# A nanobody against an ester cyclase, mutation by mutation

A histidine on a loop of an ester cyclase marked the site in this study. Around it, the target presented acidic side chains, arginines and, on a strand, a tryptophan. The binder was a nanobody. Every structure and every change in binding described here was computed, and none was measured.

The target sequence: MDNGDLEKTYRSYIAVLNDRRLDDLDDFVHDQVVYNGEQWSRDKYRSLLAEDTRKIPDLHYEIQLLIADSTHVSCRLWFDCTPQGEFLGIDVAGRRVSFTEHVFYRFRAGRIEEVWSVIDTDGIRRQLAG

The starting nanobody: QLQLVESGGGLVQAGGSLRLSCTASGRTSKMGWFRQGPGKEREFVALIRWDSGYIYYADSVKGRFTISRDNAKNTLYLQMNSLKSEDTAVYYCAASPEKTDPSPSDFYWGKGTRVTVSS

Folding the sequences together gives this model.
Amino acid sequence: MDNGDLEKTYRSYIAVLNDRRLDDLDDFVHDQVVYNGEQWSRDKYRSLLAEDTRKIPDLHYEIQLLIADSTHVSCRLWFDCTPQGEFLGIDVAGRRVSFTEHVFYRFRAGRIEEVWSVIDTDGIRRQLAG
Amino acid sequence: QLQLVESGGGLVQAGGSLRLSCTASGRTSKMGWFRQGPGKEREFVALIRWDSGYIYYADSVKGRFTISRDNAKNTLYLQMNSLKSEDTAVYYCAASPEKTDPSPSDFYWGKGTRVTVSS
Repeated sequence: MDNGDLEKTYRSYIAVLNDRRLDDLDDFVHDQVVYNGEQWSRDKYRSLLAEDTRKIPDLHYEIQLLIADSTHVSCRLWFDCTPQGEFLGIDVAGRRVSFTEHVFYRFRAGRIEEVWSVIDTDGIRRQLAG
Repeated sequence: QLQLVESGGGLVQAGGSLRLSCTASGRTSKMGWFRQGPGKEREFVALIRWDSGYIYYADSVKGRFTISRDNAKNTLYLQMNSLKSEDTAVYYCAASPEKTDPSPSDFYWGKGTRVTVSS
């Protein structure tokens, strides 16, 4: 039961991602989503998330900061994982990297409708340059 | 300095089973197993996140390998069932210290234990 608390909804969404229960995304994502200005179907959104977990088997979404109002969620996510090949144009090749994603979500009727995301790829490159 | 002591490797026929163990000398945020087969790069096998209990597996081992831990002994196990020749590798225990500010370093690594799967 959703009482209009997007914080609880978002934490449930993150649990679905960490559990790899991507079939449950219908509860959290509209059939159409705008991601960084690009219109995607929910199926495309699901397939890209599935690809992320295939490339990064130990991917884990950790919430470091979560702010929500009645229509939006913003979040600082932390990752500390071992991408098994190329990730975001960077040849990580199984090395351990940590990085952030800063992300804003707009919700409608309890489901994600728009996403703005920035991932700290410079941080990844600095770690690998070593 | 975190130290990791591994055991359990050996020679086994295809279809057989082995259990690897790794004991850590201190607290960790996560522990897992990686492997390196002949002529290949080291690859992820399985990992448990200590605080949350989330467990992750490489696709190639899902359904055949089970990771578990004994919290009281700081010991990680990898039960490997239905072994295939492509599972032949040196298996390394890996661990991260508890989370701190971003000064990420490589994992702490065990010395490795050799698993050979014969057909």

Residues are numbered sequentially along each chain, without an antibody numbering scheme. The histidine was the target's H60, and the binder's R49, Y54 and Y56 gathered around it. Elsewhere, binder K30 formed a salt bridge with target D80, while binder S96 and F107 met target R96. Each candidate was made from, and compared with, the best design so far: the incumbent.

## 1. Y54V and D106Y

The first candidate combined Y54V with D106Y and was expected to be a much weaker binder. Binder Y54 had rested against the target's N18, D19 and H60, while D106 only grazed target R96. The candidate could not be placed reliably on the target. Losing the aromatic ring may have hurt, but the mutations were not tested apart.

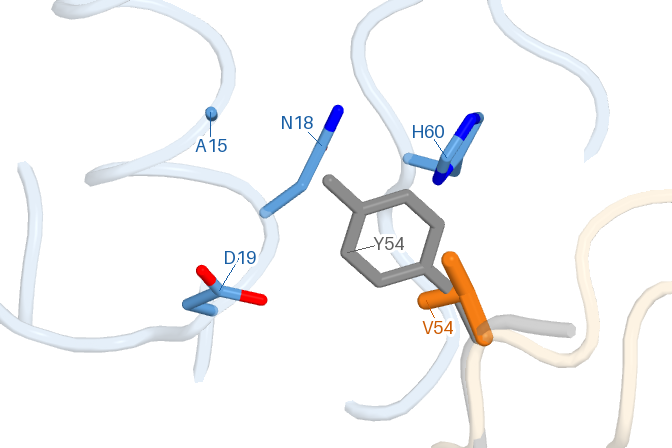
Y54V overlaid on the earlier pose, with the old side chain gray, the new one orange, and target A15, N18, D19 and H60 blue. These views use one predicted model apiece and draw its polar contacts as dashes; the text counts only contacts that most of the models share.

## 2. D106K

D106K alone also gave a much weaker predicted binder. Either side chain only brushed target R96, but hydrogen bonds disappeared elsewhere, from binder F44's backbone to target Q84 and from binder Y56 to the backbone of target N18. A positive charge near an arginine may have unsettled the wider interface.

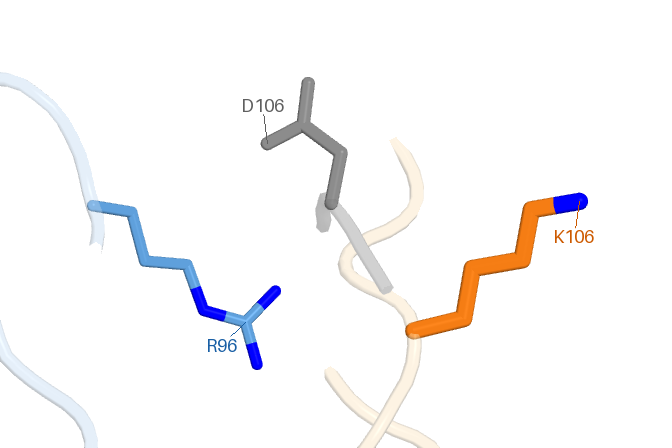
D106K near target R96, with the old binder overlaid on the new pose.

## 3. F107Y

With F107Y, the nanobody was expected to be a stronger binder, and it became the incumbent. The phenylalanine had lain against target T82 and R96; the tyrosine kept only the R96 contact. Its hydroxyl might suit these polar surroundings, but no new hydrogen bond appeared to explain the gain.

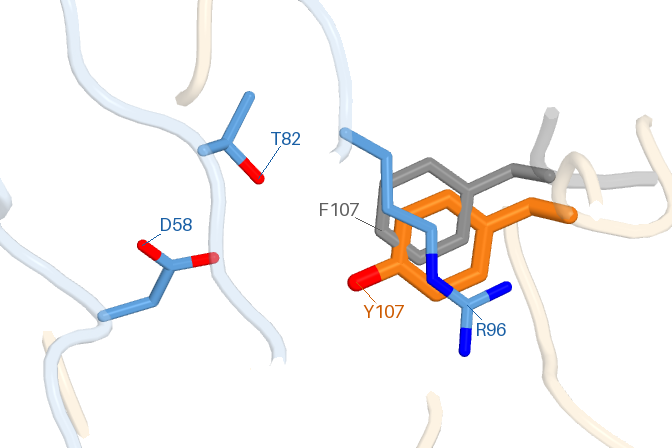
F107Y beside target D58, T82 and R96.

## 4. Y54V and Y107W

Pairing Y54V with Y107W was expected to make a far weaker binder. The tryptophan reached target T82 as well as R96. The valine, however, gave up the tyrosine's contacts with target N18, D19 and H60, and binder Y56 lost its packing against that histidine too. Valine was probably too short for this patch, although the tryptophan may have shared the blame.

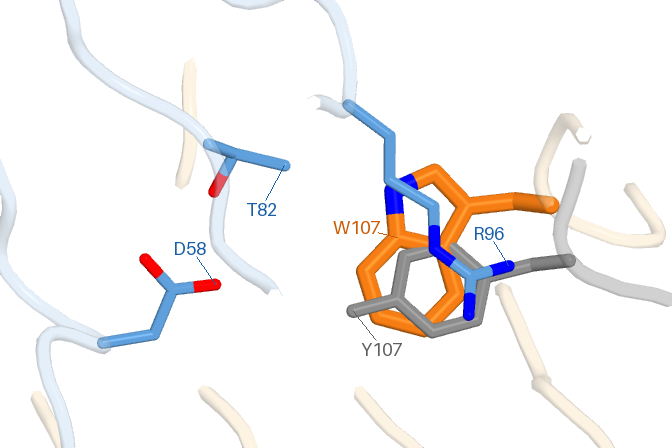
Y107W with target D58, T82 and R96.

## 5. S96D and D106E

Next came S96D and D106E, which together yielded a stronger predicted binder and were both carried forward. At the base of the binder's CDR3 loop, S96 had hydrogen-bonded to target R96. Aspartate made that a salt bridge, despite lying near the like charge of target D80. Binder residue 106 stayed at the fringe, so the new charge pair seemed the likelier cause.

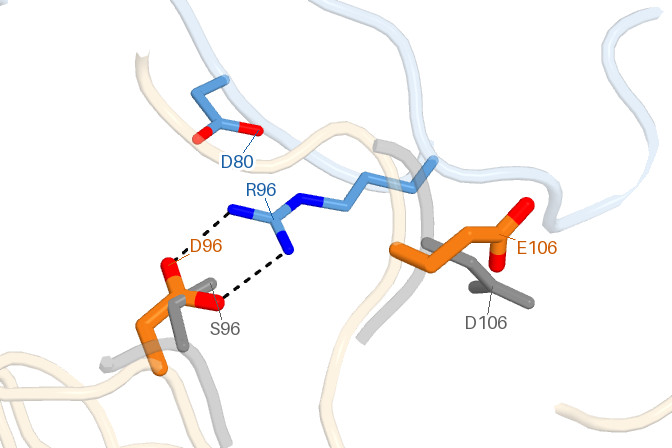
S96D and D106E near target D80 and R96.

## 6. Y107F

The reversion Y107F was expected to be a weaker binder, so tyrosine stayed. Both rings leaned on target R96, and the contacts again offered no explanation. Still, the hydroxyl had now been preferred with either serine or aspartate at binder position 96.

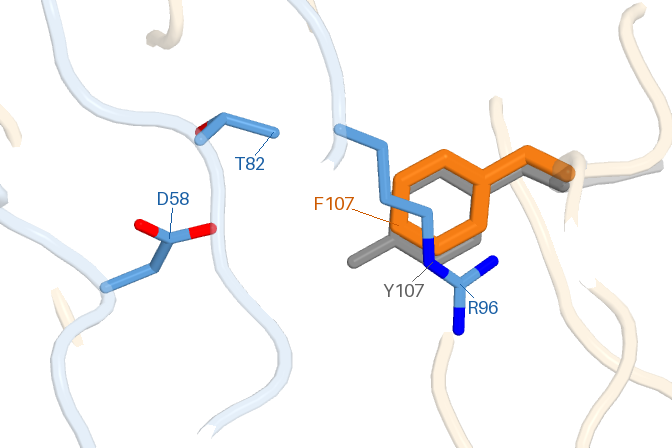
Y107F alongside target D58, T82 and R96.

## 7. R49K and Y107R

For R49K with Y107R, the prediction was a much weaker binder. Lysine still touched target H60 but lost the hydrogen bond, while the new arginine traded packing against target R96 for a hydrogen bond to T82. The pose shifted: binder D96, P97 and K99 gained contacts with target R96, but Y54 left target D19 and Y56 lost its bond to target N18. Repulsion between the arginines may have driven the move.

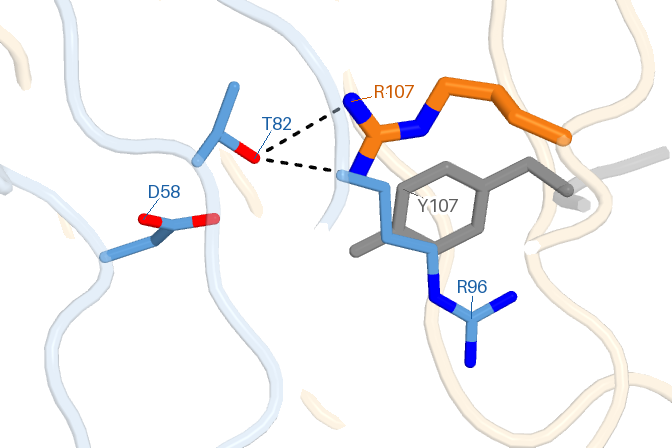
Y107R with target D58, T82 and R96.

## 8. D96I

The binder mutation D96I was expected to weaken binding severely. Isoleucine could not keep the salt bridge to target R96, and no dependable bound arrangement emerged. The charge pair was apparently worth more than any relief from repulsion by target D80, though a bulky, branched side chain may also have fitted poorly.

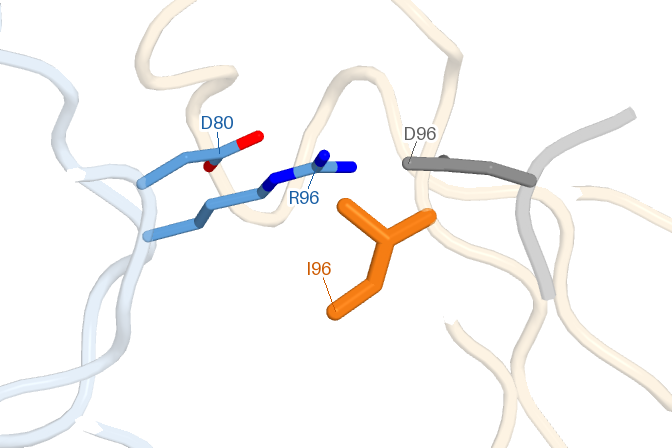
D96I overlaid on the earlier pose, near target D80 and R96.

## 9. S103T

S103T left predicted binding about the same and was not kept. The serine, in CDR3, had skimmed target W78, whereas threonine skimmed D80 and R96. Neither engaged firmly, which probably explained why an extra methyl group mattered so little.

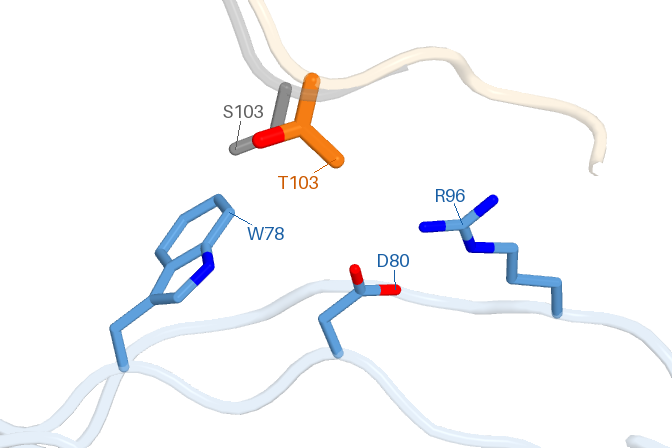
S103T among target W78, D80 and R96.

## 10. Y56R

A far weaker binder was expected from Y56R. The tyrosine had nestled against target R20, D58 and H60, hydrogen-bonding to both H60 and the backbone of N18. With arginine, the nanobody's placement became uncertain. A flexible, positive side chain presumably made a poor substitute for the ring, especially beside target R20.

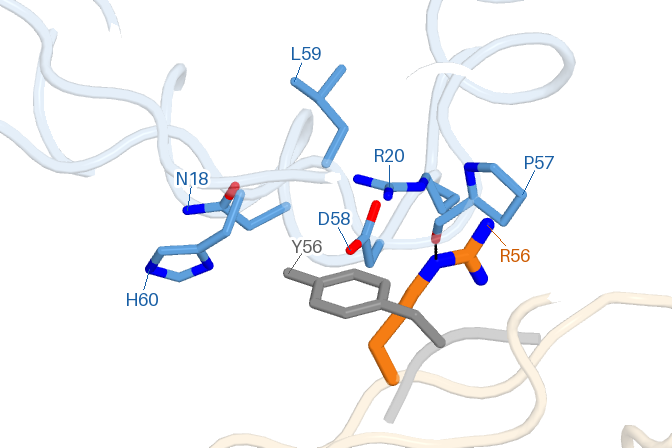
Y56R with target N18, R20 and P57 through H60.

## 11. Y56F

The Y56F candidate was expected to be a weaker binder, though the drop was smaller than with arginine. Phenylalanine lay against target R20, P57 and D58, but the hydrogen bonds to N18 and H60 were gone. Binder R49 also lost its bond to target H60. Since only a hydroxyl had been removed, that group appeared to help organize the patch.

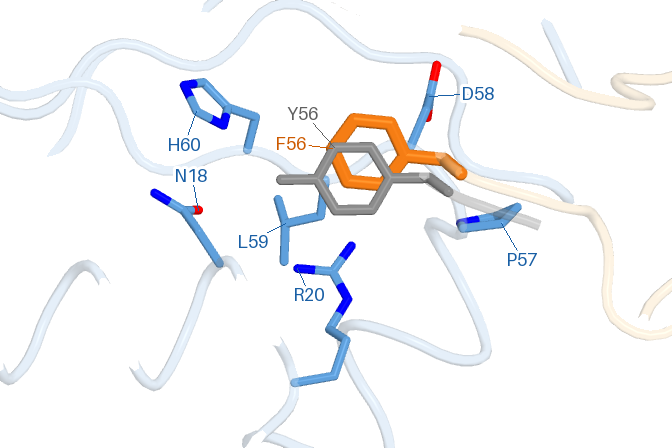
Y56F beside target N18, R20, P57, D58 and H60.

## 12. S103P and P104L

Together, S103P and P104L produced a much weaker predicted binder. In the incumbent, these residues had only glancing contacts, with target W78 and R96 respectively, and the candidate had no trustworthy pose. Proline restricts the backbone, so moving it along the chain may have reshaped CDR3, but the contacts could not establish that.

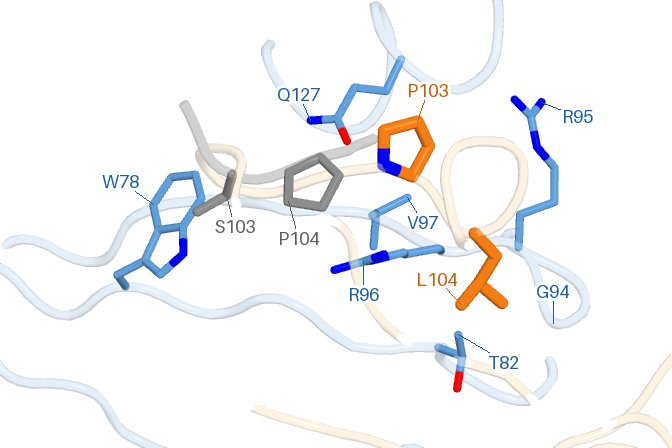
S103P and P104L overlaid on the earlier pose, with target residues including W78, T82, R96 and Q127.

## 13. R49A and Y56W

Combining R49A with Y56W was expected to give a far weaker binder. Alanine lost the arginine's hold on target H60. Tryptophan covered target P57, D58 and H60 but made neither of the tyrosine's hydrogen bonds. Either loss could have mattered, and the larger ring did not compensate.

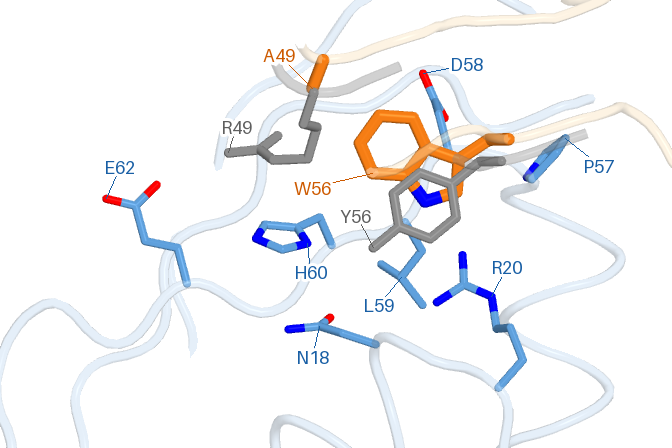
R49A and Y56W around target N18, R20, P57, D58, H60 and E62.

## 14. R49L and Y54F

With R49L and Y54F, the candidate was expected to bind about as well as the incumbent, which stayed. Leucine sat against target H60 without a hydrogen bond, and phenylalanine retained target N18 and H60 while losing D19. Packing thus seemed sufficient at binder positions 49 and 54, in contrast to position 56.

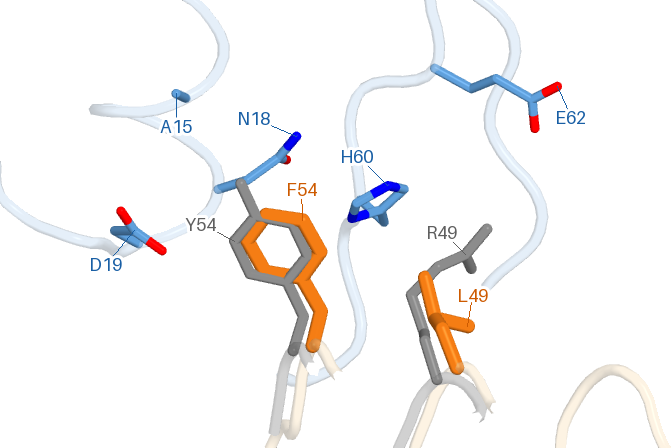
R49L and Y54F with target A15, N18, D19, H60 and E62.

## 15. K30R and R49N

K30R plus R49N made a weaker predicted binder. Arginine reproduced the lysine's salt bridge and backbone hydrogen bond with target D80, along with its closeness to the positive R96. Asparagine made no lasting contact with the target. Lost packing on target H60 was the more visible suspect, although neither mutation was isolated.

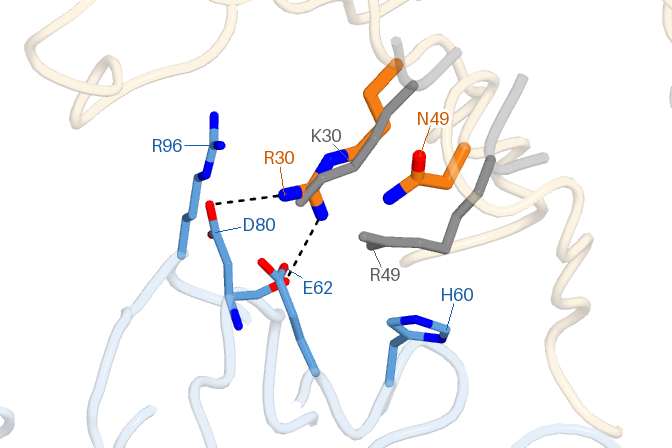
K30R and R49N near target H60, E62, D80 and R96.

## 16. R49L and E106D

Little change in binding was expected from R49L with E106D, and neither was adopted. Leucine again preserved the packing against target H60, while either acid at binder position 106 scarcely reached target R96. This supported the inference that S96D had supplied the gain in the fifth candidate.

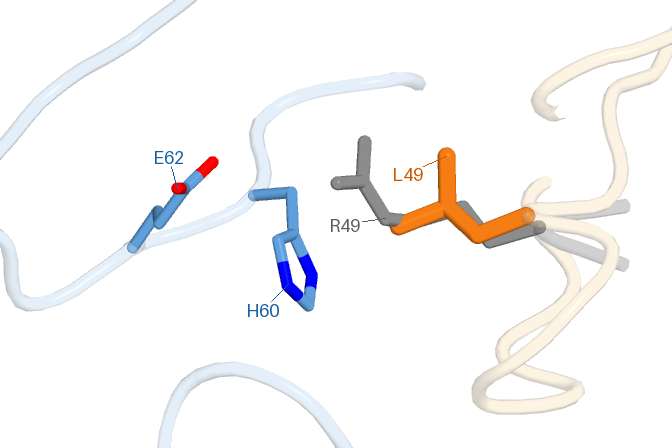
R49L beside target H60 and E62.

## 17. R49Y and P102Y

The candidate carrying R49Y and P102Y was expected to be a stronger binder and took over as incumbent. Binder Y49 maintained packing against target H60. Where proline had made no consistent contact, Y102 lay across the target's strand residues E62, Q64 and W78 and hydrogen-bonded to E62. Binder P104 also regained a starting contact with target Q127, while F34 lost target T82. The newly covered strand surface plausibly drove the gain, but Y49 may have contributed.

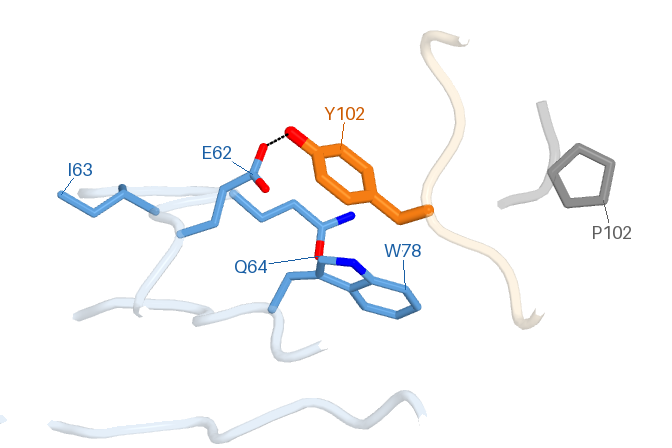
P102Y with target E62, I63, Q64 and W78, the old binder overlaid on the new pose.

## 18. Y102W

Y102W was expected to be a comparable binder, so the tyrosine remained. Tryptophan likewise hydrogen-bonded to target E62 and rested on E62, Q64 and W78. This surface seemed to accept either aromatic hydrogen-bond donor, with no reward for extra size.

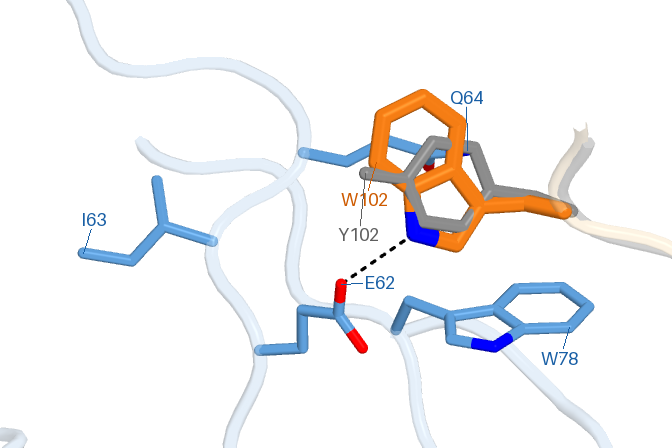
Y102W against target E62, I63, Q64 and W78.

## What the target wants from a binder

The best design overall was candidate 17, carrying R49Y, S96D, P102Y, D106E and F107Y. It was expected to be a much stronger binder than the starting nanobody, and its interface was modelled with confidence.

Its sequence: QLQLVESGGGLVQAGGSLRLSCTASGRTSKMGWFRQGPGKEREFVALIYWDSGYIYYADSVKGRFTISRDNAKNTLYLQMNSLKSEDTAVYYCAADPEKTDYSPSEYYWGKGTRVTVSS

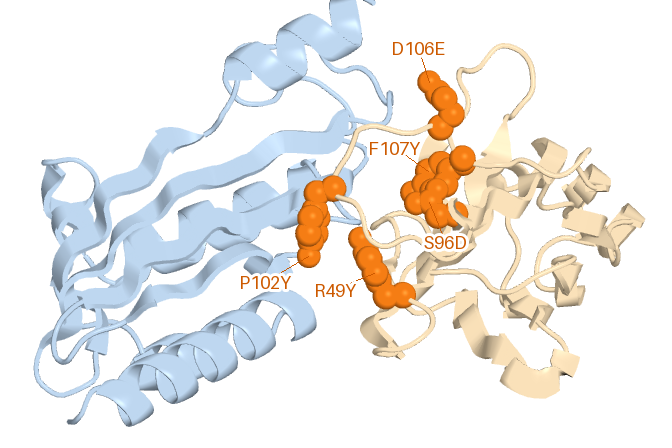
The whole final complex, with the target pale blue, the binder pale orange and the side chains that differ from the start as orange spheres.

Around target H60, the predictions favored tyrosine at binder position 56, for both its ring and its hydroxyl. They favored an aromatic ring at 54 and a side chain at 49 able to pack against the histidine, such as arginine, leucine or tyrosine.

Around target R96, they favored aspartate at binder position 96, tyrosine at 107 and either acid at 106, with binder K30 paired to target D80 nearby. On the target's strand surface of E62, Q64 and W78, they favored tyrosine or tryptophan at binder position 102.

The predictions argued against replacing binder Y56, or placing isoleucine at 96 or lysine at 106. With less certainty, because the mutations came in pairs, they also disfavored short side chains at binder positions 49 and 54, arginine at 107 and moving the proline from 104 to 103.